# Mutational analysis of a minibinder against NADH-quinone oxidoreductase subunit C

The target was NADH-quinone oxidoreductase subunit C from Desulfomonile tiedjei.

Target sequence: MMTQEFVQEKIVERFGPETILNAVDFRDQLTLTVPPEKIYEICAFLKESPELQFNLLSFVGGVDRLPLEPRFEIVYQLCSVRHNCRFRIKTQVAEPAEGLPVVDSVVSIWPTADWHERETAEMYGIIFGNHPDPRKLLLPEHWKVHPLRKDFPVEGSPEETPDLPA

Starting binder sequence: LSELFLLIRPIVWEEDPDKLEYYIRRFINLSARILKEGERSGRYSDEDLRFIKYGVILARYAVQQLGLRERFRPYYEKMERLKERIPQ

Predicted complex (target, then binder):
């Protein structure tokens, strides 16, 4: 039976120990943090390695880590159905001086990432490089906002914060 | 696709206050039903929980962008209670 520790060992063997920026084991779930410039290669390895065969991506999501640096985090939840192993990997991208943070898309590895990455992109303002169809899913084109960012101005009830005149 | 997604899209695109109110009411009712079932069963869809969170944020923003916060005052407390019921 494949363990999450075995998966970590295989990543270290292939990419070197410095590739693991952080490892947290919480409630029997190991989560690895890796450099954003390596996320695509590591994901491809996890899918294609015969010993691993992470053929299912169940989730891609974002986190705004303010006030921590690097500010943006992308989380990937994977499953090897053959080896009955779930695995969580994440990467962290700094807020750039200008424009939006960029991370490589994994849609070419798991087509199911398509929607998750589009959702994450519009909600957090993260560019997924090489995404085949980066159109918004939910928001109108004229909404130039990323509503799940921690500094997004969501006002409370009208009594606390009256509407401004049109 | 979550049924919640299908309600959130018209909320963020709608400009008619009567139709917007209809969609927000339906979103609140569906969200409450989903949360009640999760509380009863101990099982939640992660997708549903994400879309409840999204819908609360986006409905408030849509109402604000249209200058309708006073008209939609009755829904703000209801939406806040939904957000508080999302399991951590």
């Amino acid at each position: 039976m494949m363990t999450q520790e075995f998966v970590q060992e295989k990543i270290v063997e292939r990419f070197g120990p410095e590739t693991i920026l952080n490892a947290v084991d919480f409630r029997d779930q190991l989560t690895l943090t890796v450099p954003p410039e390596k996320i695509y290669e590591i994901c491809a390895f996890l899918k294609e390695s015969p010993e691993l065969q992470f053929n299912l991506l169940s989730f891609v999501g974002g986190v705004d880590r303010l006030p921590l640096e690097p500010r943006f985090e992308i989380v990937y939840q994977l499953c090897s159905v053959r080896h009955n192993c779930r695995f969580r990997i994440k990467t962290q991208v700094a807020e750039p001086a200008e424009g939006l943070p960029v991370v490589d898309s994994v849609v070419s590895i798991w087509p199911t990432a398509d929607w998750h990455e589009r959702e994450t992109a519009e909600m957090y303002g993260i560019i997924f490089g090489n995404h085949p169809d980066p159109r918004k899913l939910l928001l109108p084109e004229h909404w130039k906002v990323h509503p799940l960012r921690k500094d997004f101005p969501v006002e409370g009830s009208p009594e606390e914060t009256p509407d401004l005149p049109a | 696709l979550s049924e919640l997604f299908l309600l959130i899209r018209p909320i963020v695109w709608e400009e008619d206050p009567d139709k917007l109110e209809y969609y927000i009411r339906r979103f609140i009712n569906l969200s409450a039903r989903i949360l009640k079932e999760g509380e009863r069963s101990g099982r939640y869809s992660d997708e549903d929980l994400r879309f409840i969170k999204y819908g609360v944020i986006l409905a408030r923003y849509a109402v604000q962008q249209l200058g309708l916060r006073e008209r939609f005052r009755p829904y703000y407390e209801k939406m806040e209670r939904l957000k508080e019921r999302i399991p951590q």

All structures and effects on binding described here were predicted by computation, and none was measured at the bench.

## Trial 1: W13R/Q64N/L68F

In the starting binder, Trp13 in helix 1 hydrogen-bonded to the backbone of target Leu138 and rested against Pro140. Binder Gln64 in helix 3 lay against target Glu155, and binder Leu68 in helix 4 grazed target Asp163. The triple mutant was superior by the score and became the parent sequence.

Arg13 preserved the tryptophan's contacts, Asn64 brushed target Val154 and Thr161, and Phe68 settled against target Leu164. Binder Arg60 now met target Val154, while binder Gly67 and Glu70 gained backbone hydrogen bonds to target Leu164 and Asp163, respectively. Binder Arg69 lost its salt bridge to target Glu155, and binder Arg73 its packing against target Pro158 and Glu159. Closer engagement of the target's C-terminal loop may have outweighed these losses, but no single mutation could be credited.

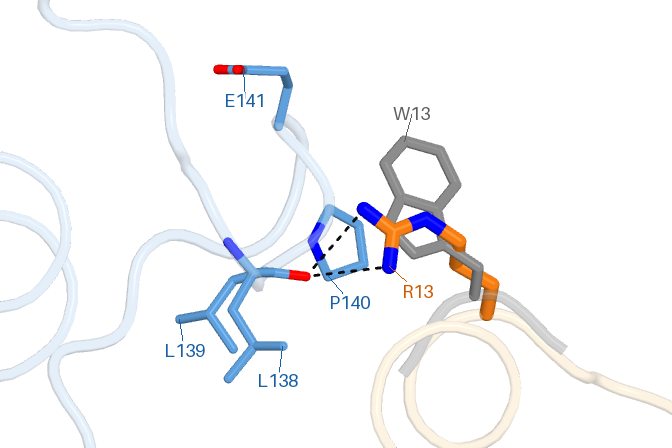
The W13R site, with the old side chain in gray, the new one in orange, and target Leu138, Leu139, Pro140 and Glu141 in blue. Here and below, any dashes link polar atoms that lie close in one sampled model; a bond that most other predictions lack is treated as absent in the text.

## Trial 2: L1Y

The binder's N-terminal Leu1 lay against target Trp115. With tyrosine in its place, predicted binding was much weaker, and the parent sequence was retained. Tyr1 still met Trp115, but binder Arg60 lost target Val154, and binder Gly67 and Phe68 lost target Leu164. The larger ring may have shifted the binder enough to disturb these other contacts.

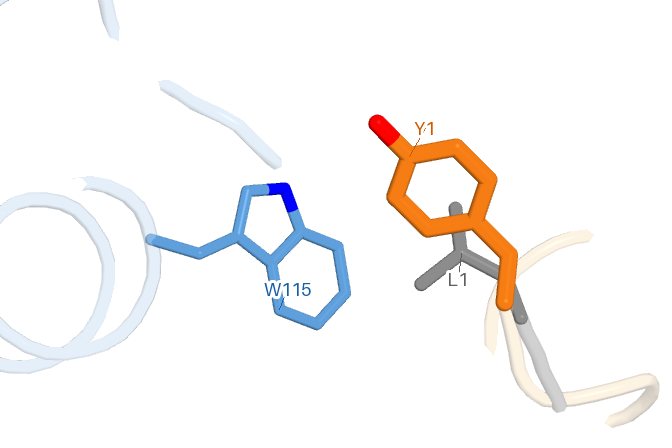
The L1Y mutation beside target Trp115.

## Trial 3: L6R

Leu6, in binder helix 1, had no persistent contact with the target. Changing it to arginine left predicted binding essentially unchanged, and the mutation was not kept. Arg6 found no steady partner either, consistent with a position outside the interface.

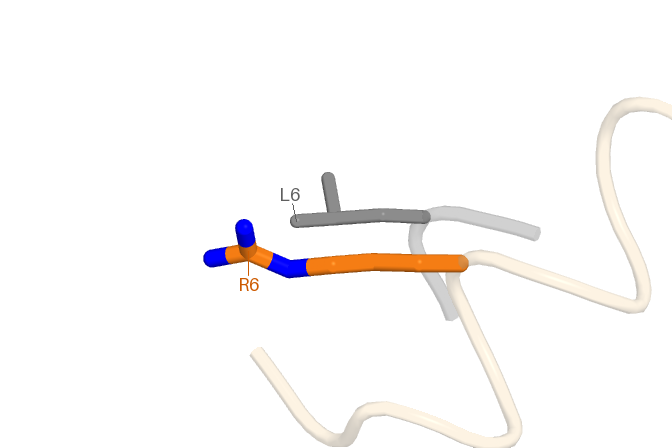
The L6R site, with no target residue near enough to be drawn.

## Trial 4: N64R/F68L/R69E

In the parent sequence, Asn64 lightly touched target Val154 and Thr161, and Phe68 leaned on target Leu164. Binder Arg69, in helix 4, lay against target Pro158 and Asp163, hydrogen-bonding to the Thr161 backbone and, through its own backbone, to Asp163. The combined replacement was inferior by the score and was discarded.

Arg64 formed hydrogen bonds to the backbone of target Val154 and Gly156, but Leu68 and Glu69 had no lasting contacts, and the backbone bonds from binder Gly67 and Glu70 disappeared. Release of the target's C-terminal loop was the likely cost, although this trial could not apportion it among the mutations.

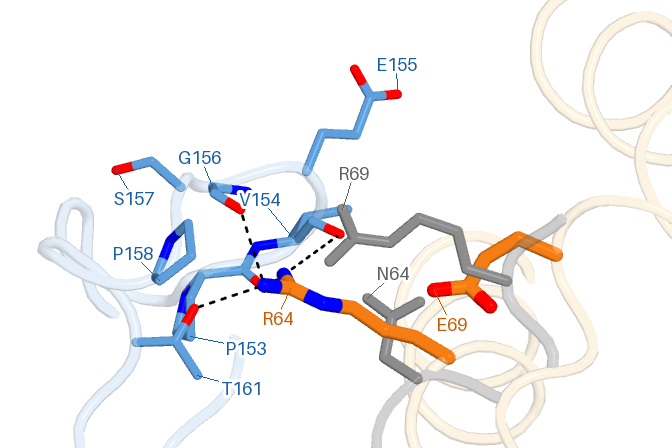
N64R and R69E alongside target Pro153 through Pro158 and Thr161.

## Trial 5: M79L

Met79 in binder helix 4, which had no steady partner on the target, was changed to leucine. Predicted binding was weaker, so methionine stayed. Leu79 likewise made no lasting contact, and the interface offered no explanation for the decline.

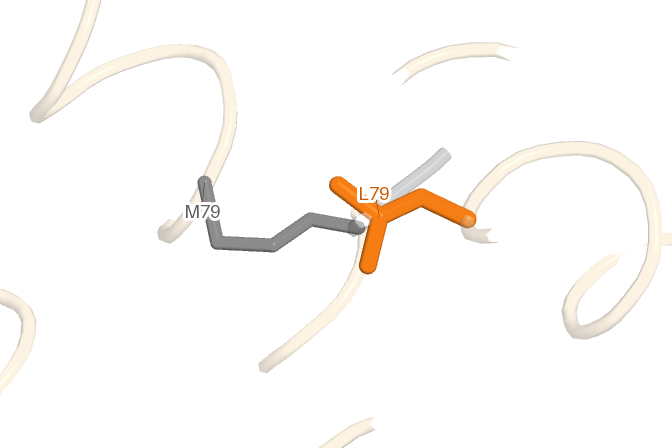
The M79L site, too far from the target for any of its residues to appear.

## Trial 6: R13I

Binder Arg13 hydrogen-bonded to the backbone of target Leu138 and lay against Pro140. The isoleucine variant proved far inferior by the score and was dropped. Ile13 only grazed Pro140, and binder Arg9 and Arg69 lost their bonds to the backbone of target Leu137 and Thr161, while binder Ala62 left target Trp143. Tryptophan and arginine can both donate a side-chain hydrogen bond, which the shorter, nonpolar isoleucine cannot, suggesting that this position needed a donor with sufficient reach.

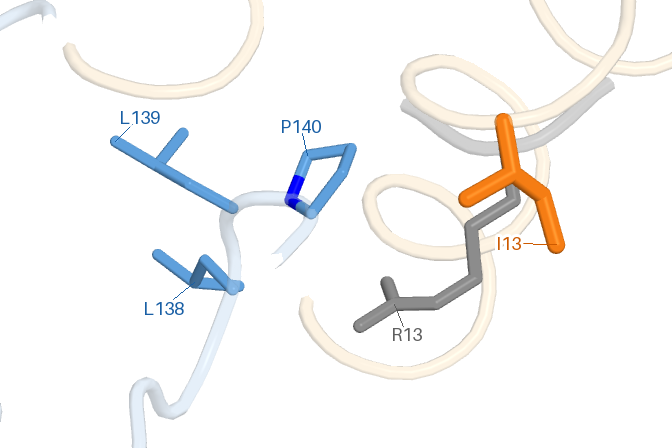
R13I facing target Leu138, Leu139 and Pro140.

## Trial 7: R69E

Binder Arg69, which engaged target Pro158, Thr161 and Asp163, was now mutated alone. The charge reversal weakened predicted binding and was not adopted. Glu69 had no stable contact, and the backbone bonds from binder Gly67 and Glu70 were again lost, although binder Leu66 reached target Leu164. This acidic stretch of the target probably repelled glutamate, an effect that could also have accounted for the result of trial 4.

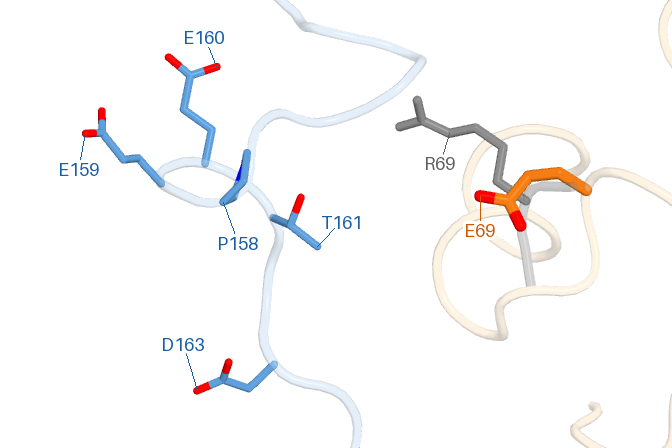
R69E near target Pro158, Glu159, Glu160, Thr161 and Asp163.

## Trial 8: R9Y

Arg9 in binder helix 1 donated a hydrogen bond to the backbone of target Leu137. Tyrosine here gave much weaker predicted binding, and arginine was retained. Tyr9 merely brushed Leu137, and binder Arg69 lost its bond to target Thr161. The rigid ring apparently could not place its hydroxyl where the flexible arginine had reached the backbone.

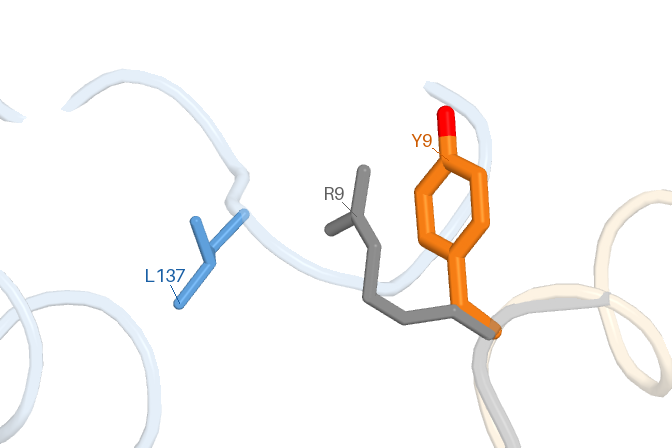
R9Y beside target Leu137, with the old binder superimposed on the new pose.

## Trial 9: R50E

Arg50 in binder helix 3 rested on target Phe59 and formed a salt bridge with target Glu119. By the score, the glutamate variant was far inferior, and it was set aside. Glu50 still contacted Phe59, but the salt bridge was gone, as was the bond from binder Arg9 to target Leu137. Packing alone thus seemed insufficient where an attraction to Glu119 had been exchanged for a likely repulsion.

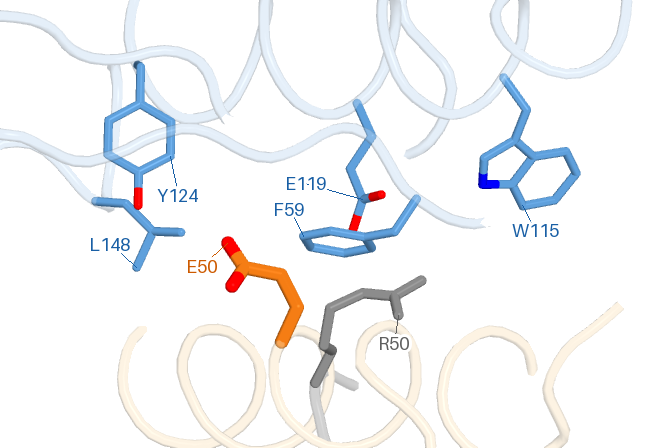
R50E among target Phe59, Trp115, Glu119, Tyr124 and Leu148.

## Trial 10: F51L

Phe51 in binder helix 3 made only glancing contact with target Leu138. Leucine was equivalent by the score, and the parent sequence stood. Leu51 touched Leu138 just as lightly, so the aromatic ring appeared to contribute little to the interface.

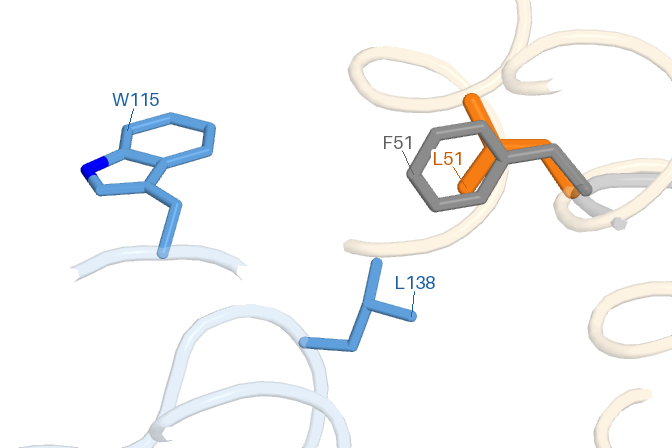
F51L with target Trp115 and Leu138.

## Trial 11: L58Y

Leu58 in binder helix 3 nestled against target Leu138, Leu139 and Pro147. Predicted binding became far weaker with tyrosine, and the mutation was rejected. The binder could no longer be placed reliably on the target, so no new contacts could be assigned. A plausible reading was that this hydrophobic patch could not accommodate a larger ring bearing a polar hydroxyl.

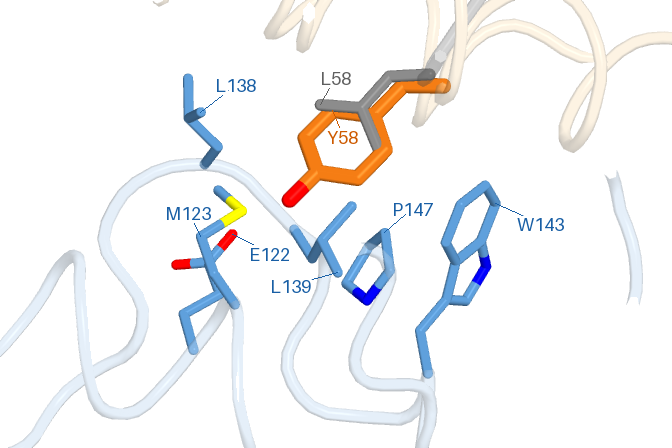
L58Y amid target Glu122, Met123, Leu138, Leu139, Trp143 and Pro147.

## Trial 12: Y61H

One turn along the same binder helix, Tyr61 lay against target Trp143, Val145 and Phe152. The histidine variant was far inferior by the score and was not pursued. Its modelled position was too uncertain for contacts to be read. Histidine is smaller and more polar than tyrosine, and presumably covered this largely aromatic surface less well.

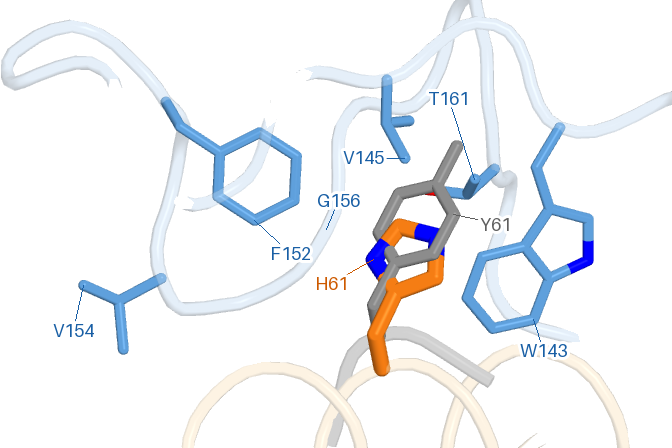
Y61H with nearby target residues, including Trp143, Val145 and Phe152.

## Trial 13: N64E

Binder Asn64, in light contact with target Val154 and Thr161, was replaced by glutamate. Weaker predicted binding followed, and asparagine remained. Glu64 met target Pro162, but binder Gly67 and Phe68 lost target Leu164, and binder Arg69 lost its bond to target Thr161. An added negative charge may have displaced the acidic loop.

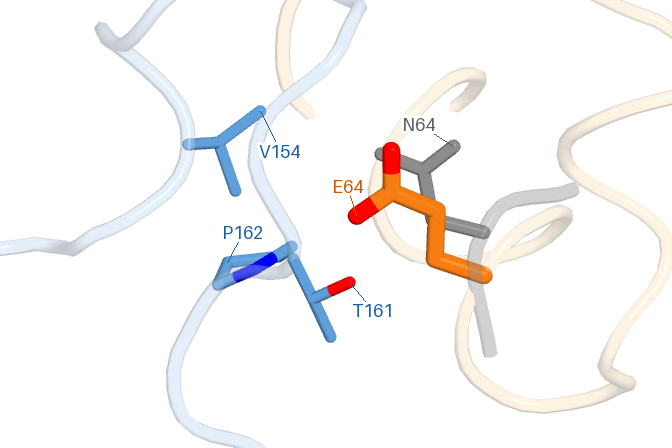
N64E next to target Val154, Thr161 and Pro162.

## Trial 14: K53G

Lys53 in binder helix 3 only skimmed target Leu148. With glycine, predicted binding was stronger, and K53G entered the parent sequence. Gly53 had no steady target contact, and binder Ala62 ceased to rest on target Trp143, so the contacts did not explain the gain. Removing a long side chain may have eased the approach of helix 3, although glycine ordinarily costs helical stability.

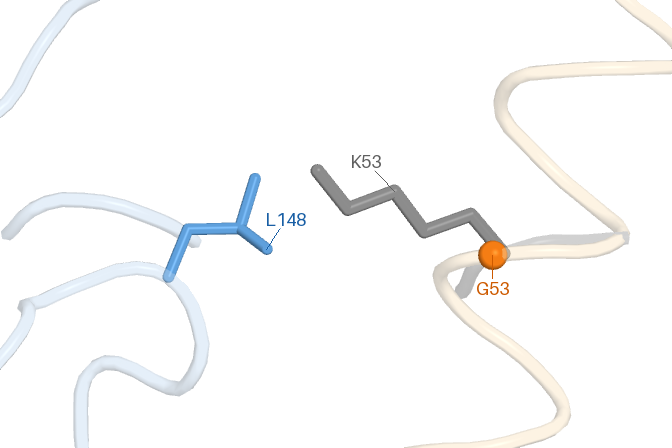
K53G opposite target Leu148.

## Trial 15: P10G

Pro10 sat within binder helix 1 and had no persistent target contact. The glycine variant was superior by the score and became the parent sequence. Gly10 gained no contact, leaving the cause uncertain. Proline lacks the amide hydrogen used in helical bonding, so its removal may have relaxed the segment that presented binder Arg9 and Arg13.

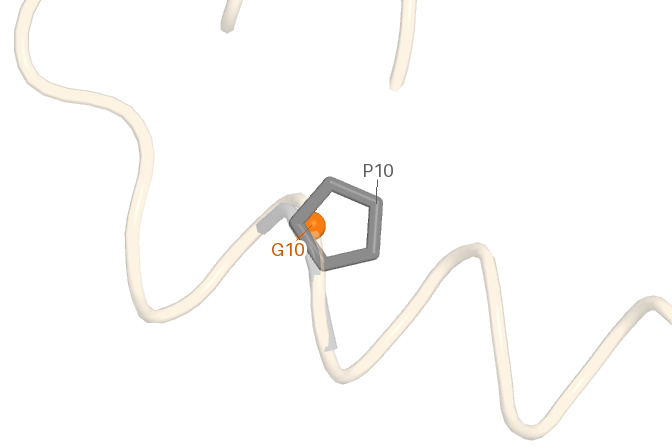
The P10G site, with no target residue within drawing distance.

## Trial 16: L6R

Binder Leu6, still without a steady target partner, was changed to arginine in the parent sequence that now carried both new glycines. The two designs were comparable by the score, and leucine was kept. As in trial 3, Arg6 made no lasting contact, which again suggested a tolerant position.

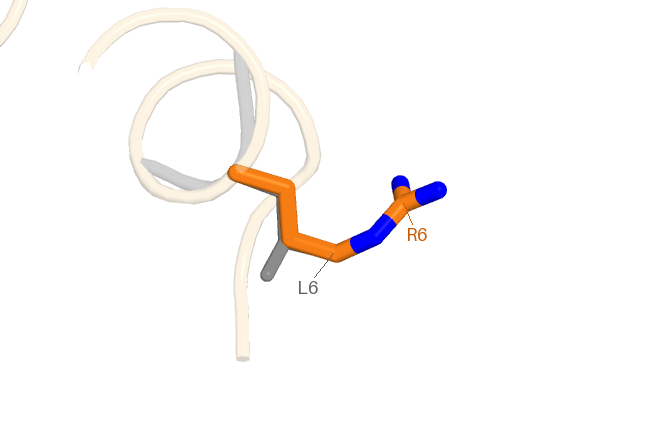
L6R in close-up, with no target residue close enough to show.

## Trial 17: F68L

Binder Phe68, which leaned on target Leu164, was returned to its original leucine. Predicted binding hardly changed, and the parent sequence kept phenylalanine. Leu68 only brushed target Asp163 and Leu164, while binder Glu70 no longer sat close to the like charge of Asp163. Either the ring's packing mattered little or reduced repulsion offset its loss. The result cast doubt on L68F as the source of the gain in trial 1.

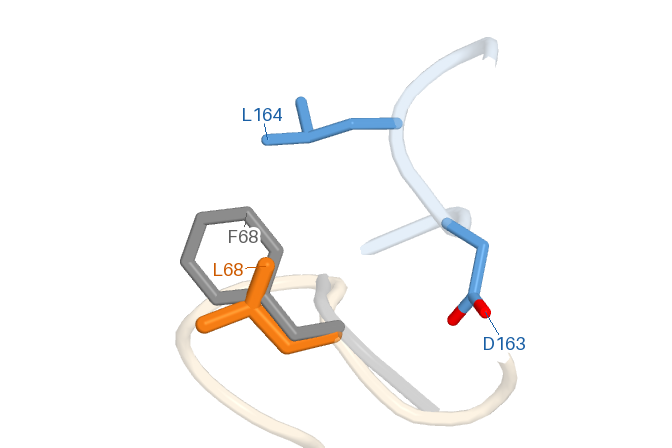
F68L beside target Asp163 and Leu164.

## Trial 18: M79L

Binder Met79, still lacking any steady target contact, was again changed to leucine. This time predicted binding was about the same, and the mutation was not carried forward. Leu79 found no partner, although binder Leu58 lost its packing against target Leu138. The contrast with trial 5 could have reflected the altered parent sequence or variability in the predictions.

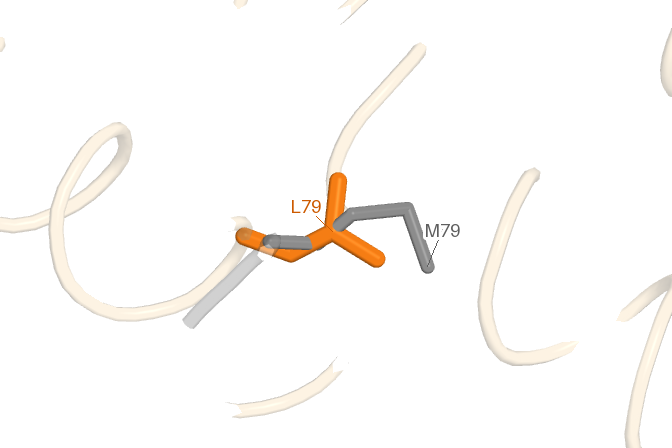
M79L in close-up, with no target residue near enough to include.

## The final design and the preferences of the target

The best design arose in trial 15 and carried P10G/W13R/K53G/Q64N/L68F. Its predicted binding was much stronger than that of the starting binder, and its interface was modelled with confidence.

Final binder sequence: LSELFLLIRGIVREEDPDKLEYYIRRFINLSARILKEGERSGRYSDEDLRFIGYGVILARYAVNQLGFRERFRPYYEKMERLKERIPQ

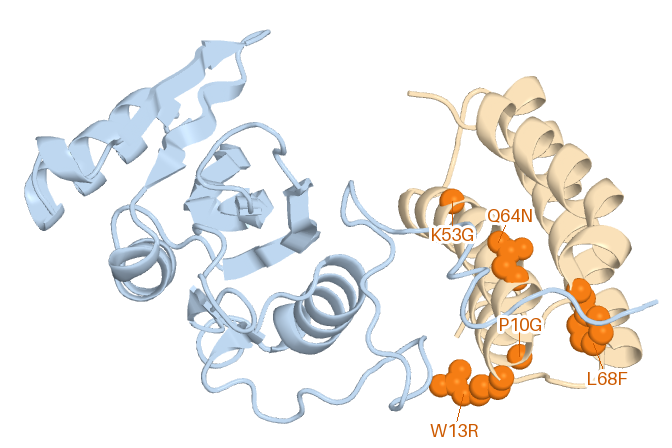
The whole final complex, with the target in pale blue, the binder in pale orange, and side chains that differ from the start as orange spheres.

The predictions favored a closely fitted hydrophobic center on binder helix 3, with leucine at position 58 against target Leu138, Leu139 and Pro147, and tyrosine at 61 against target Trp143, Val145 and Phe152. Binder Phe5, Ile8, Val12, Tyr54 and Ile57 extended this surface, and Tyr54 also hydrogen-bonded to target Glu119, but these positions were never varied.

Around that center, the favored binder had long hydrogen-bond donors at positions 9 and 13 for the backbone of target Leu137 to Leu139, and a positive charge at 50 for target Glu119. The target's acidic C-terminal loop was held by binder Arg60 and Arg69, a neutral Asn64, and backbone bonds from binder Gly67 and Glu70. Glycine was preferred to the original residues at binder positions 10 and 53, apparently for indirect reasons, whereas positions 6, 51 and 68 tolerated the single mutations tried.

The predictions argued against glutamate at binder positions 50, 64 and 69, tyrosine in place of leucine at 1 and 58, histidine at 61, and any replacement at 9 or 13 that gave up the hydrogen bond to the target's backbone.